# A nanobody against a bacterial mRNA interferase

The target is a bacterial mRNA interferase, a type of enzyme that cuts messenger RNA. The nanobody's site combines a helical surface, carrying both acidic and small nonpolar side chains, with a neighboring strand and proline-rich loops. All structures and outcomes here are predictions, and none rests on a binding measurement.

Target sequence: MATFVPRKGDFVELSFRPDHGHEQHGRRPALVVSNDLFQRATGLCVVCPITRTDRKHPFHVPIPAGLGVDGVVLTDQVRSVDARAREARRLGRAPDALLDEVLAILDAVLF

Starting nanobody: QVQLQESGGGLVQAGGSLRLSCAASGNTRRLGSMGWYRQAPGKEREFVAAIYLTGITKYADSVKGRFTISRDNAKNTVYLQMNSLKPEDTAVYYCASSVKGYWGQGTQVTVSS

Predicted complex (target, then binder):
């Protein structure tokens, strides 16, 4: 089957390995934040995981209703992944305002 | 690099209203979400309200239904409309981009009984 190529601003579903001490497995949503140049050069994409548990953490960005993906974007858990190896599937596109919000937090963390 | 300037505080009777403003200046690109916090004498600073670029708003339980946060992105200004004010709302109110560590100087709100 053909595998889609993730793009900056895609909501994706990925296979995740459990964290140390975690019992959870399976596929989880995430937001792609890397650009096409990085992805072509490395074969990786950078994502922020999405969870339905909103603990009102300042680094967690709520997702607007009606997008088919619910919850908060975990900018504090940004990570690089091999989307093909994790069997990535597109769930939809983030609105520009949501992507900009996430990027503003990542900018604050990095610079 | 970014300056946040609050205005609109003052003395008001219980049941009254005030509108706070927070103007951002300097390098305001990528400020993202903005919010209001408050601190009463002898108490810890507490969250009041936040507004995201998406338009999503969050409020502390103590102010829901009475306070409204909004923003004007063209003016780089965030507002807090405070209605049905109570003496326990008395505090210094701070505008903030807490994830970037920018805070305003605060504006005093005093609600008389």
């Amino acid at each position: 089957m053909a595998t889609f190529v993730p793009r900056k601003g895609d909501f994706v579903e990925l296979s995740f390995r459990p964290d140390h001490g975690h019992e959870q497995h399976g596929r989880r949503p995430a937001l792609v934040v890397s650009n096409d140049l990085f992805q072509r050069a490395t074969g990786l994409c950078v994502v922020c995981p999405i969870t339905r548990t909103d603990r009102k953490h300042p680094f967690h960005v709520p997702i607007p209703a009606g997008l088919g993906v619910d919850g908060v974007v975990l900018t504090d858990q940004v990570r690089s992944v091999d989307a093909r190896a994790r069997e990535a599937r597109r769930l939809g596109r983030a609105p520009d305002a949501l992507l900009d919000e996430v990027l503003a937090i990542l900018d604050a963390v990095l610079f | 690099q970014v300056q946040l300037q609050e205005s609109g505080g003052g003395l008001v009777q219980a049941g009254g209203s005030l509108r706070l403003s927070c103007a951002a200046s300097g390098n305001t690109r990528r400020l993202g979400s903005m919010g209001w916090y408050r601190q009463a004498p002898g108490k810890e600073r507490e969250f009041v309200a936040a507004i995201y670029l998406t338009g999503i708003t969050k409020y502390a339980d103590s102010v829901k239904g009475r306070f409204t946060i909004s923003r004007d992105n063209a003016k780089n200004t965030v507002y807090l409309q405070m209605n049905s004010l109570k003496p326990e709302d008395t505090a210094v109110y701070y505008c903030a981009s807490s994830v970037k560590g920018y805070w305003g100087q605060g504006t005093q709100v005093t609600v008389s009984s």

Residues are numbered sequentially along each chain, not by an antibody scheme. Every swap is in the binder, and each variant is built from and compared with the current lead, initially the starting nanobody.

## CDR1 and CDR2 along the helix and strand

Q: Binder Arg30 rests against target Asp107, while binder Tyr52, Thr54 and Ile56 together cover target Pro62, Pro64, Ala97, Leu98 and Glu101. What follows from Arg30Tyr, Tyr52His, Thr54Leu and Ile56Val?

A: The calculation strongly disfavors this variant and gives no reliable pose. A positive charge goes and much of CDR2 is reshaped, but the effects cannot be separated.

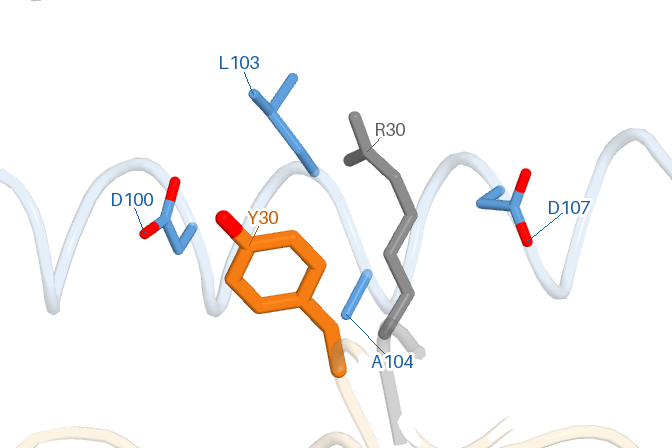
Arg30Tyr overlaid on the lead's pose near target Asp100, Leu103, Ala104 and Asp107, with the old side chain gray, the new one orange and target residues blue. Each close-up shows one of several predicted models, with close polar atoms joined by dashes; a bond that most other predictions lack is treated as absent in the text.

Q: Binder Ile56 lies against target Pro62 and Pro64. How does Ile56Thr fare alone?

A: It is disfavored, and its placement is uncertain. A smaller, more polar side chain may cover the proline rings less well in this design.

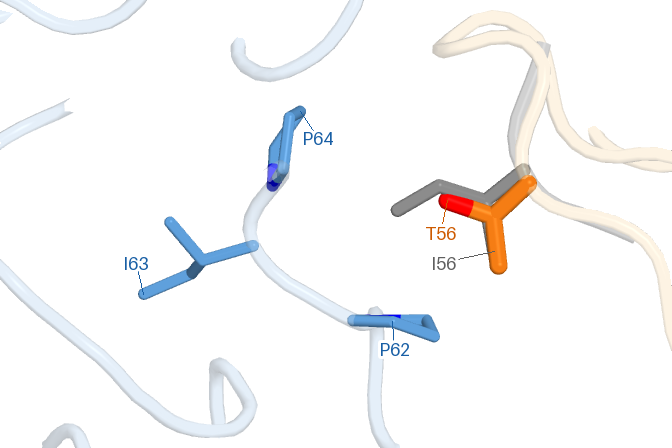
Ile56Thr with target Pro62, Ile63 and Pro64.

Q: Binder Ser33 hydrogen-bonds to target Glu101, which binder Tyr52 and Leu53 also touch, and binder Arg30 meets target Asp107. What about Arg30Lys, Ser33Asn, Tyr52Ser and Leu53Ile?

A: The calculation disfavors the set, leaving no dependable pose. Losing the tyrosine ring beside target Pro62 is one possible cause among several.

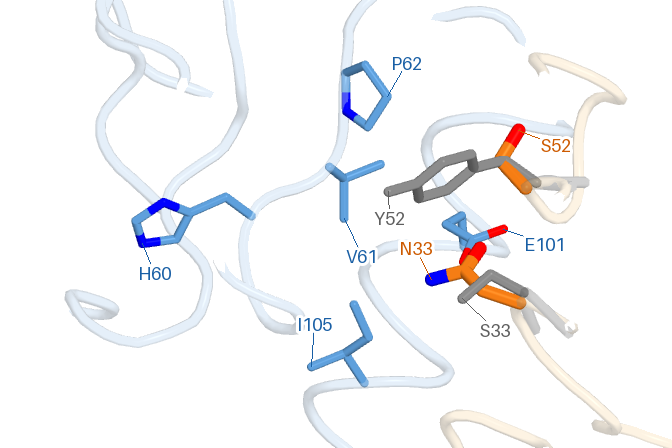
Ser33Asn and Tyr52Ser overlaid on the lead's pose, with target His60, Val61, Pro62, Glu101 and Ile105.

Q: Binder Ser33 bonds to target Glu101 through both backbone and side chain. What does Ser33Asn do by itself?

A: The calculation has no real preference, so the lead stays. Asn33 keeps both bonds and adds packing on target Glu101, while binder Arg30 loses contact with target Asp107. Either small polar residue seems able to serve the carboxylate.

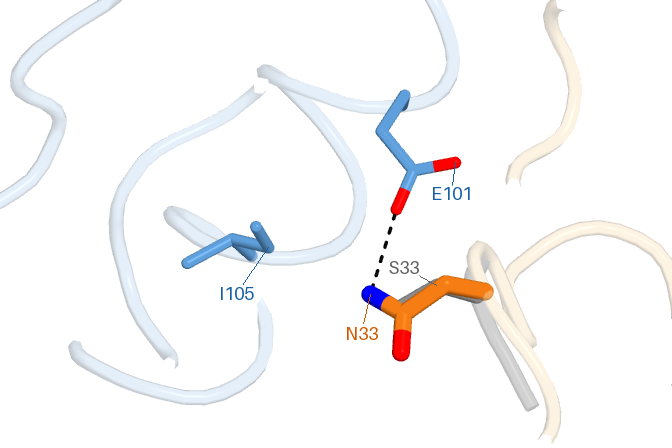
Ser33Asn beside target Glu101 and Ile105.

## CDR3 and CDR2 around the helical face

Q: Binder Lys100 forms a salt bridge with target Asp107 and leans on target Ala108. How is Lys100Tyr received?

A: This swap is disfavored, and no trustworthy pose emerges. Tyrosine cannot make the salt bridge, which this particular design may depend on.

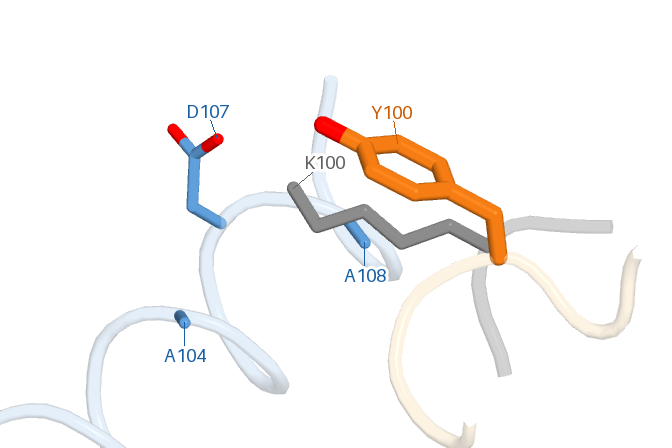
Lys100Tyr with target Ala104, Asp107 and Ala108.

Q: Binder Leu53 packs against target Ala97, Asp100 and Glu101, with a backbone hydrogen bond to the last. What happens with Leu53Phe?

A: The calculation disfavors it and cannot place the binder with confidence. The rigid ring may be hard to seat with the surrounding loops as they are.

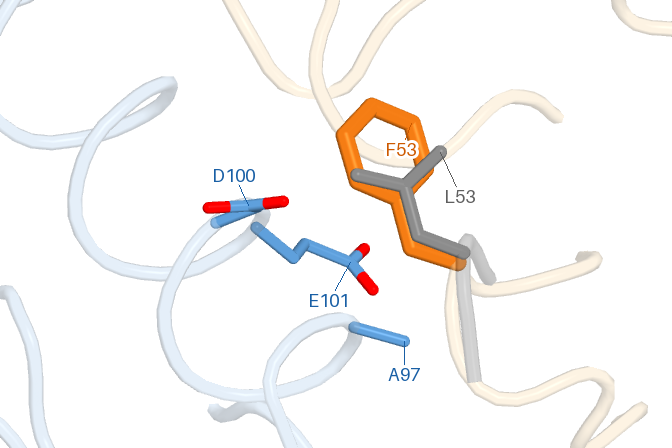
Leu53Phe beside target Ala97, Asp100 and Glu101.

Q: Binder Thr54 sits among target Pro64, Ala97 and Leu98. What is the effect of Thr54Tyr?

A: Tyrosine is disfavored, with no well-defined pose. The space between the target's loop and helix is probably too small for an aromatic ring.

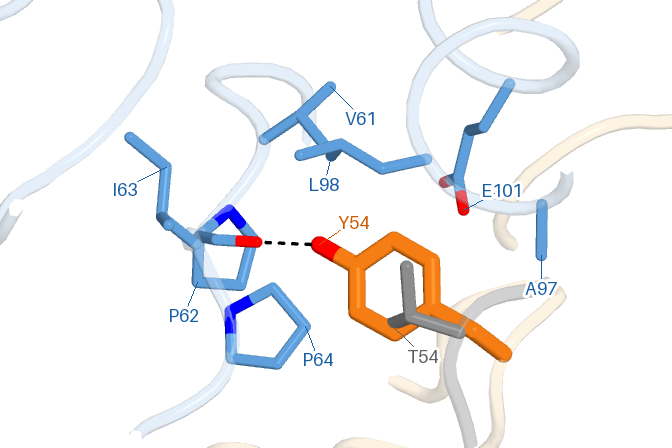
Thr54Tyr among target Val61, Pro62, Ile63, Pro64, Ala97, Leu98 and Glu101.

Q: Binder Gly32 grazes target Glu101 and Ala104, binder Thr54 and Ile56 flank target Pro64, and binder Ser98 has no lasting contact. How do Gly32Arg, Thr54Leu, Ile56Trp and Ser98Phe fare?

A: Together they are disfavored, and the pose is unresolved. Every swap adds bulk, so crowding is plausible, though its location is unknown.

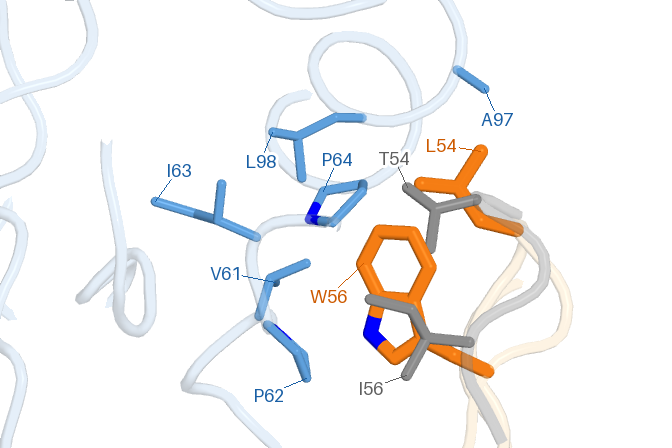
Ile56Trp and Thr54Leu with target Val61, Pro62, Ile63, Pro64, Ala97 and Leu98.

Q: Binder Gly32, Ser33 and Leu53 gather around target Glu101, and binder Ser98 remains out of steady contact. What comes of Gly32Ala, Ser33Asn, Leu53Phe and Ser98Pro?

A: The calculation favors this variant, which becomes the current lead with all four swaps. Binder Asn33 now hydrogen-bonds to the backbone of target Pro58 while keeping its own backbone bond to Glu101, and binder Pro98 packs on the same proline. Phe53 retains leucine's contacts, Ala32 brushes target Ile105 and Glu101, and Arg30 stops packing on target Asp107.

Engaging target Pro58 may help, and alanine and proline may stiffen the loops. Since Ser33Asn alone is neutral and Leu53Phe alone is disfavored, the gain presumably needs the other swaps or the combination.

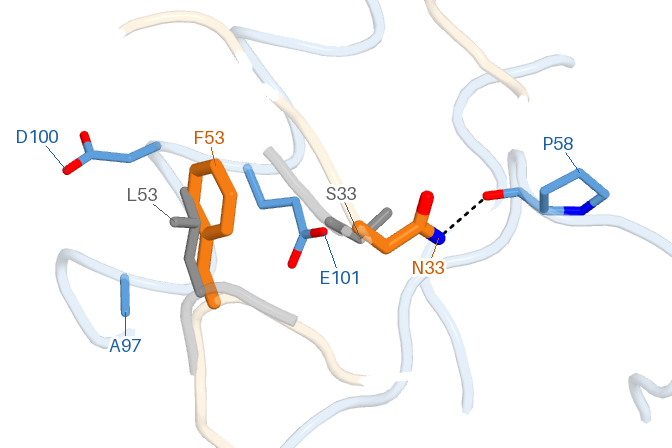
Leu53Phe and Ser33Asn with target Pro58, Ala97, Asp100 and Glu101.

## Charge and packing near target Asp107 and Pro64

Q: In this lead, binder Arg30 is modelled in a salt bridge with target Asp107, and binder Leu31 skims target Ala104. Binder Phe53 and Thr54 meet the helix around target Ala97. What about Arg30Leu, Leu31Ile, Phe53Trp and Thr54Ser?

A: The set is heavily disfavored and yields no credible pose. The lost charge, larger ring or missing threonine methyl could each contribute.

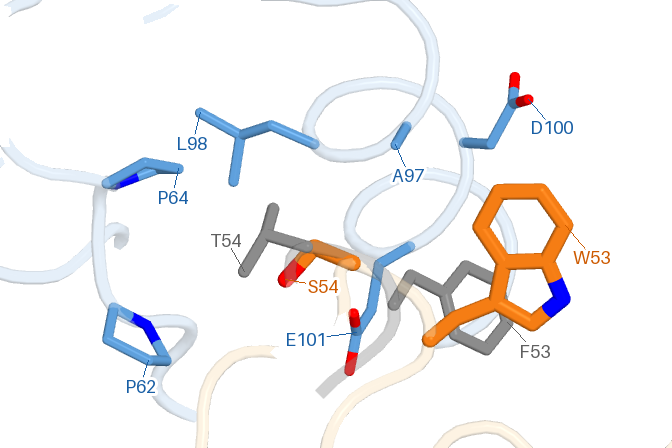
Phe53Trp and Thr54Ser with target Pro62, Pro64, Ala97, Leu98, Asp100 and Glu101.

Q: What happens when Arg30Asp alone replaces that partner of target Asp107?

A: The calculation strongly disfavors it, and the pose becomes uncertain. A carboxylate facing an acidic helix probably causes repulsion in addition to removing the salt bridge.

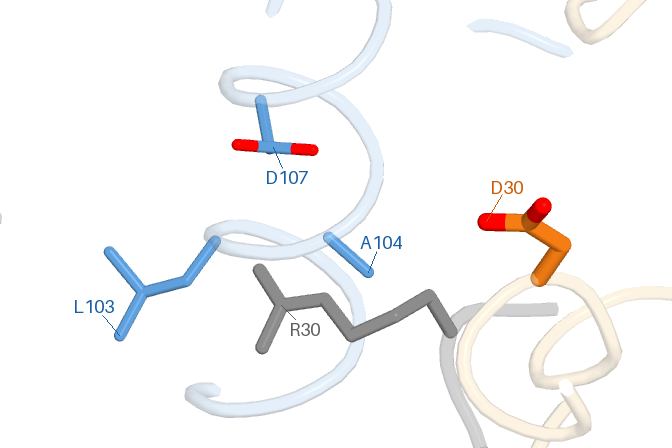
Arg30Asp overlaid on the lead's pose near target Leu103, Ala104 and Asp107.

Q: Binder Tyr52, Thr54 and Ile56 line the target from Val61 to Pro64, and binder Val99 touches target Pro58 and Phe59. How do Tyr52Leu, Thr54Tyr, Ile56Ser and Val99Ala fare?

A: This variant is disfavored by a wide margin, without a reliable pose. Three side chains shrink, probably reducing nonpolar contact, and Thr54Tyr is already disfavored alone in the starting design.

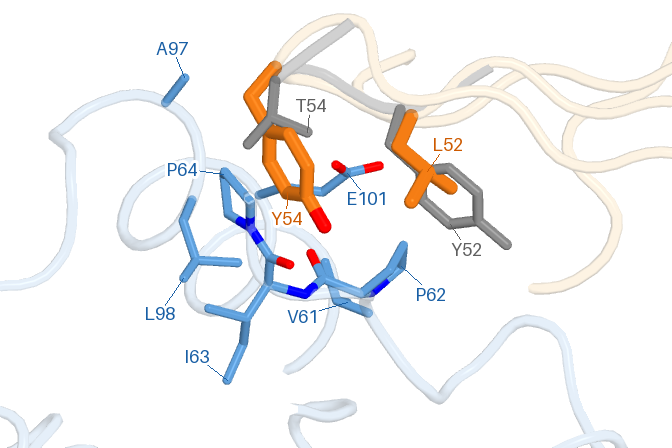
Thr54Tyr and Tyr52Leu overlaid on the lead's pose, with target Val61, Pro62, Ile63, Pro64, Ala97, Leu98 and Glu101.

## CDR3 and the loop around target Pro58

Q: Binder Lys100 now bonds to the backbone of target Ala104, besides pairing with Asp107 and touching Ala108. What does Lys100Tyr do in this lead?

A: The calculation strongly favors it, and Tyr100 is carried forward. The ring packs on target Ala108, and binder Ala32 settles against target Glu101. Both lysine's polar contacts and the salt bridge from binder Arg30 disappear, so the contacts hardly explain the size of the gain.

The same swap is disfavored in the starting design. The four intervening swaps may let the ring lie properly on the helix.

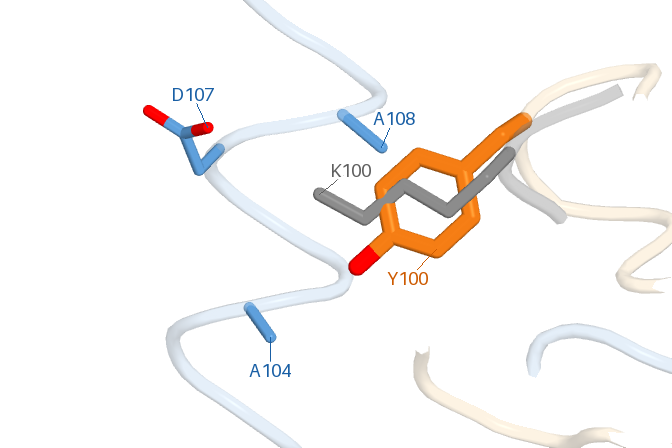
Lys100Tyr beside target Ala104, Asp107 and Ala108.

Q: Binder Pro98 rests on target Pro58. What is the result of Pro98Glu?

A: Glutamate is disfavored, although it still touches target Pro58. Binder Arg30 regains its salt bridge, and binder Tyr100 hydrogen-bonds to target Asp107 and the Ala104 backbone. However, binder Ala32, Lys58 and Val99 lose packing on target Glu101, Pro62 and Ile105, respectively. Proline may hold CDR3 in a shape whose close fit outweighs those polar gains.

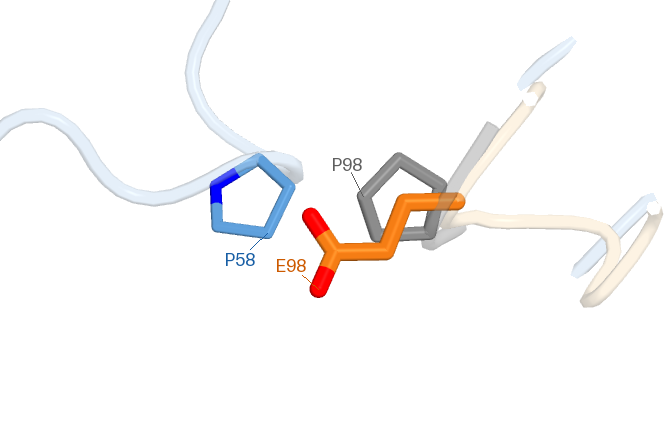
Pro98Glu beside target Pro58.

## The outer loops and target Asp54 to Pro64

Q: Binder Lys58 forms a salt bridge with target Asp54 and touches target Pro62. How does Lys58Asn fare?

A: Asparagine is favored and joins the lead. It hydrogen-bonds to target Asp54, while binder Ile56 gains contact with target Ile63. A short neutral amide may suit a loop that carries positive Lys56 alongside negative Asp54.

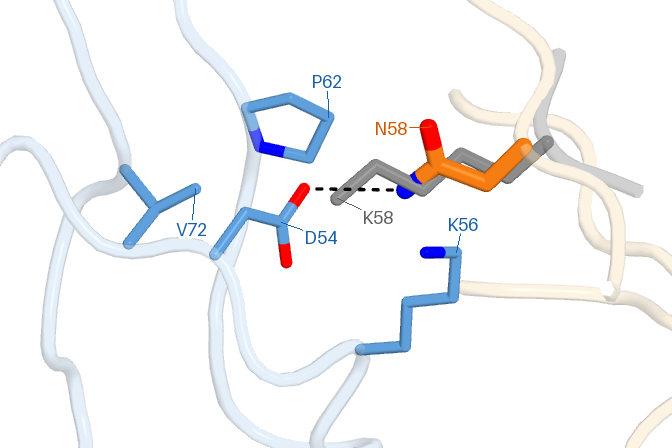
Lys58Asn with target Asp54, Lys56, Pro62 and Val72.

Q: Binder Tyr52, Phe53 and Thr54 span target Pro62, Pro64 and the helix around Glu101, and binder Val99 meets target Pro58, Phe59 and Ile105. What follows from Tyr52Asn, Phe53Lys, Thr54Pro and Val99Leu?

A: The calculation disfavors them sharply and finds no convincing pose. Two aromatic rings are removed and proline may distort CDR2, but no single swap can be blamed.

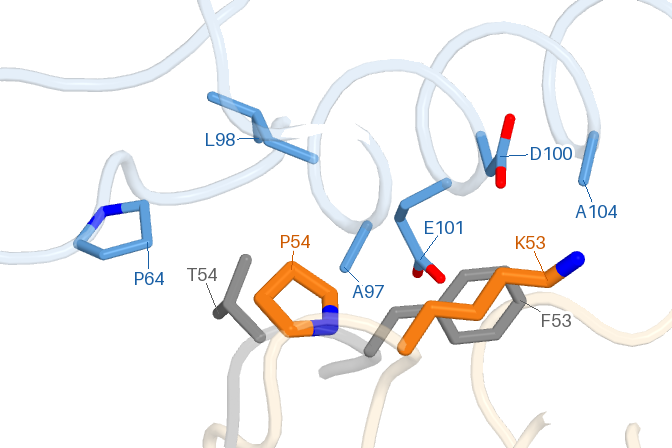
Phe53Lys and Thr54Pro with target Pro64, Ala97, Leu98, Asp100, Glu101 and Ala104.

Q: Binder Arg29 now pairs with target Asp107, binder Thr28 and Arg30 make no steady contact, and binder Ile56 covers target Pro62, Ile63 and Pro64. What about Thr28Ile, Arg29Ser, Arg30Lys and Ile56Thr?

A: The calculation favors the combination, and all four enter the lead. None of the three new CDR1 residues holds onto the target, and Thr56 only grazes the prolines. Binder Asn58, however, gains a hydrogen bond and packing with target Lys56.

That closer approach might offset the lost contacts, but the responsible swap is unknown. Ile56Thr is disfavored alone in the starting design, so it may simply be tolerated here.

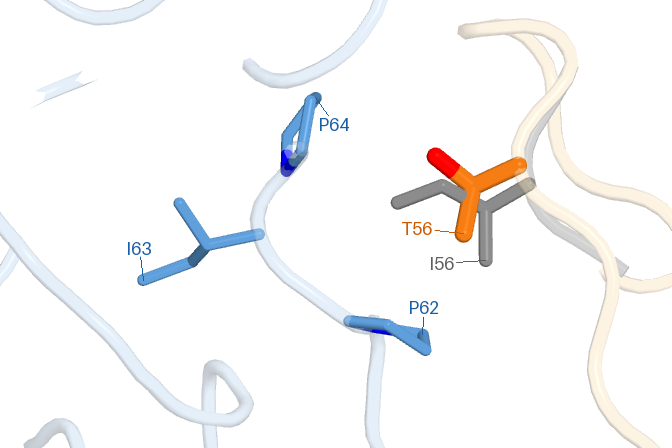
Ile56Thr beside target Pro62, Ile63 and Pro64.

Q: Binder Thr56 makes only glancing contact with target Pro62 and Pro64. What does Thr56Val change?

A: The calculation is essentially indifferent, and threonine stays. Valine does pack on both prolines, which suggests that this contact matters little in the current lead.

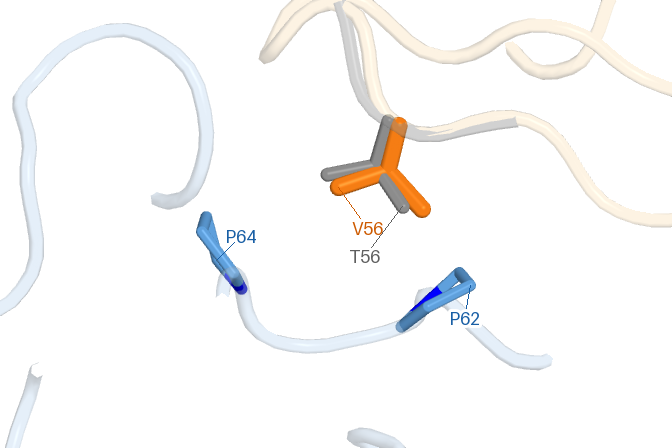
Thr56Val with target Pro62 and Pro64.

## What this target wants from a binder

The best design carries Thr28Ile, Arg29Ser, Arg30Lys, Gly32Ala, Ser33Asn, Leu53Phe, Ile56Thr, Lys58Asn, Ser98Pro and Lys100Tyr. The calculation strongly favors it over the start and predicts its interface with confidence.

Its sequence: QVQLQESGGGLVQAGGSLRLSCAASGNISKLANMGWYRQAPGKEREFVAAIYFTGTTNYADSVKGRFTISRDNAKNTVYLQMNSLKPEDTAVYYCASPVYGYWGQGTQVTVSS

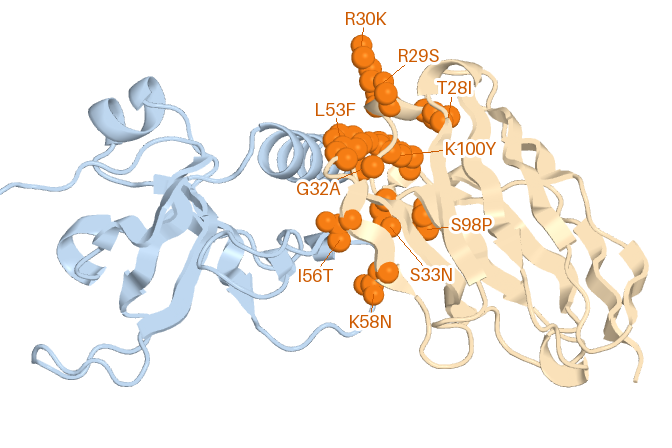
The whole final complex, with the target pale blue, the binder pale orange and side chains that differ from the start as orange spheres.

The predictions favor a close fit around target Glu101. Binder Ala32, Tyr52 and Phe53 pack against it, and the backbones of binder Asn33 and Phe53 hydrogen-bond to it. Tyr52 also covers target Pro62, though it is never swapped alone, and compact binder Thr54 fits among target Pro64, Ala97 and Leu98.

On the CDR3 side, they favor proline at binder position 98, joining binder Asn33 at target Pro58, and retain nonpolar Val99 against target Pro58, Phe59 and Ile105. Tyrosine at binder position 100 suits target Ala108, but only in the reshaped design. At the loop edge, a neutral amide at binder position 58 bonds to target Asp54 and Lys56, with binder Phe47 and the Tyr59 backbone also meeting that lysine. Binder position 56 finally accepts threonine or valine.

The predictions argue against acidic residues at binder positions 30 and 98, a bulky ring at 54, and stripping the aromatic side chains from CDR2. They also favor overall fit above keeping salt bridges, which the best design does without, and they show that a swap disfavored in one setting can be favored once the surrounding loops change.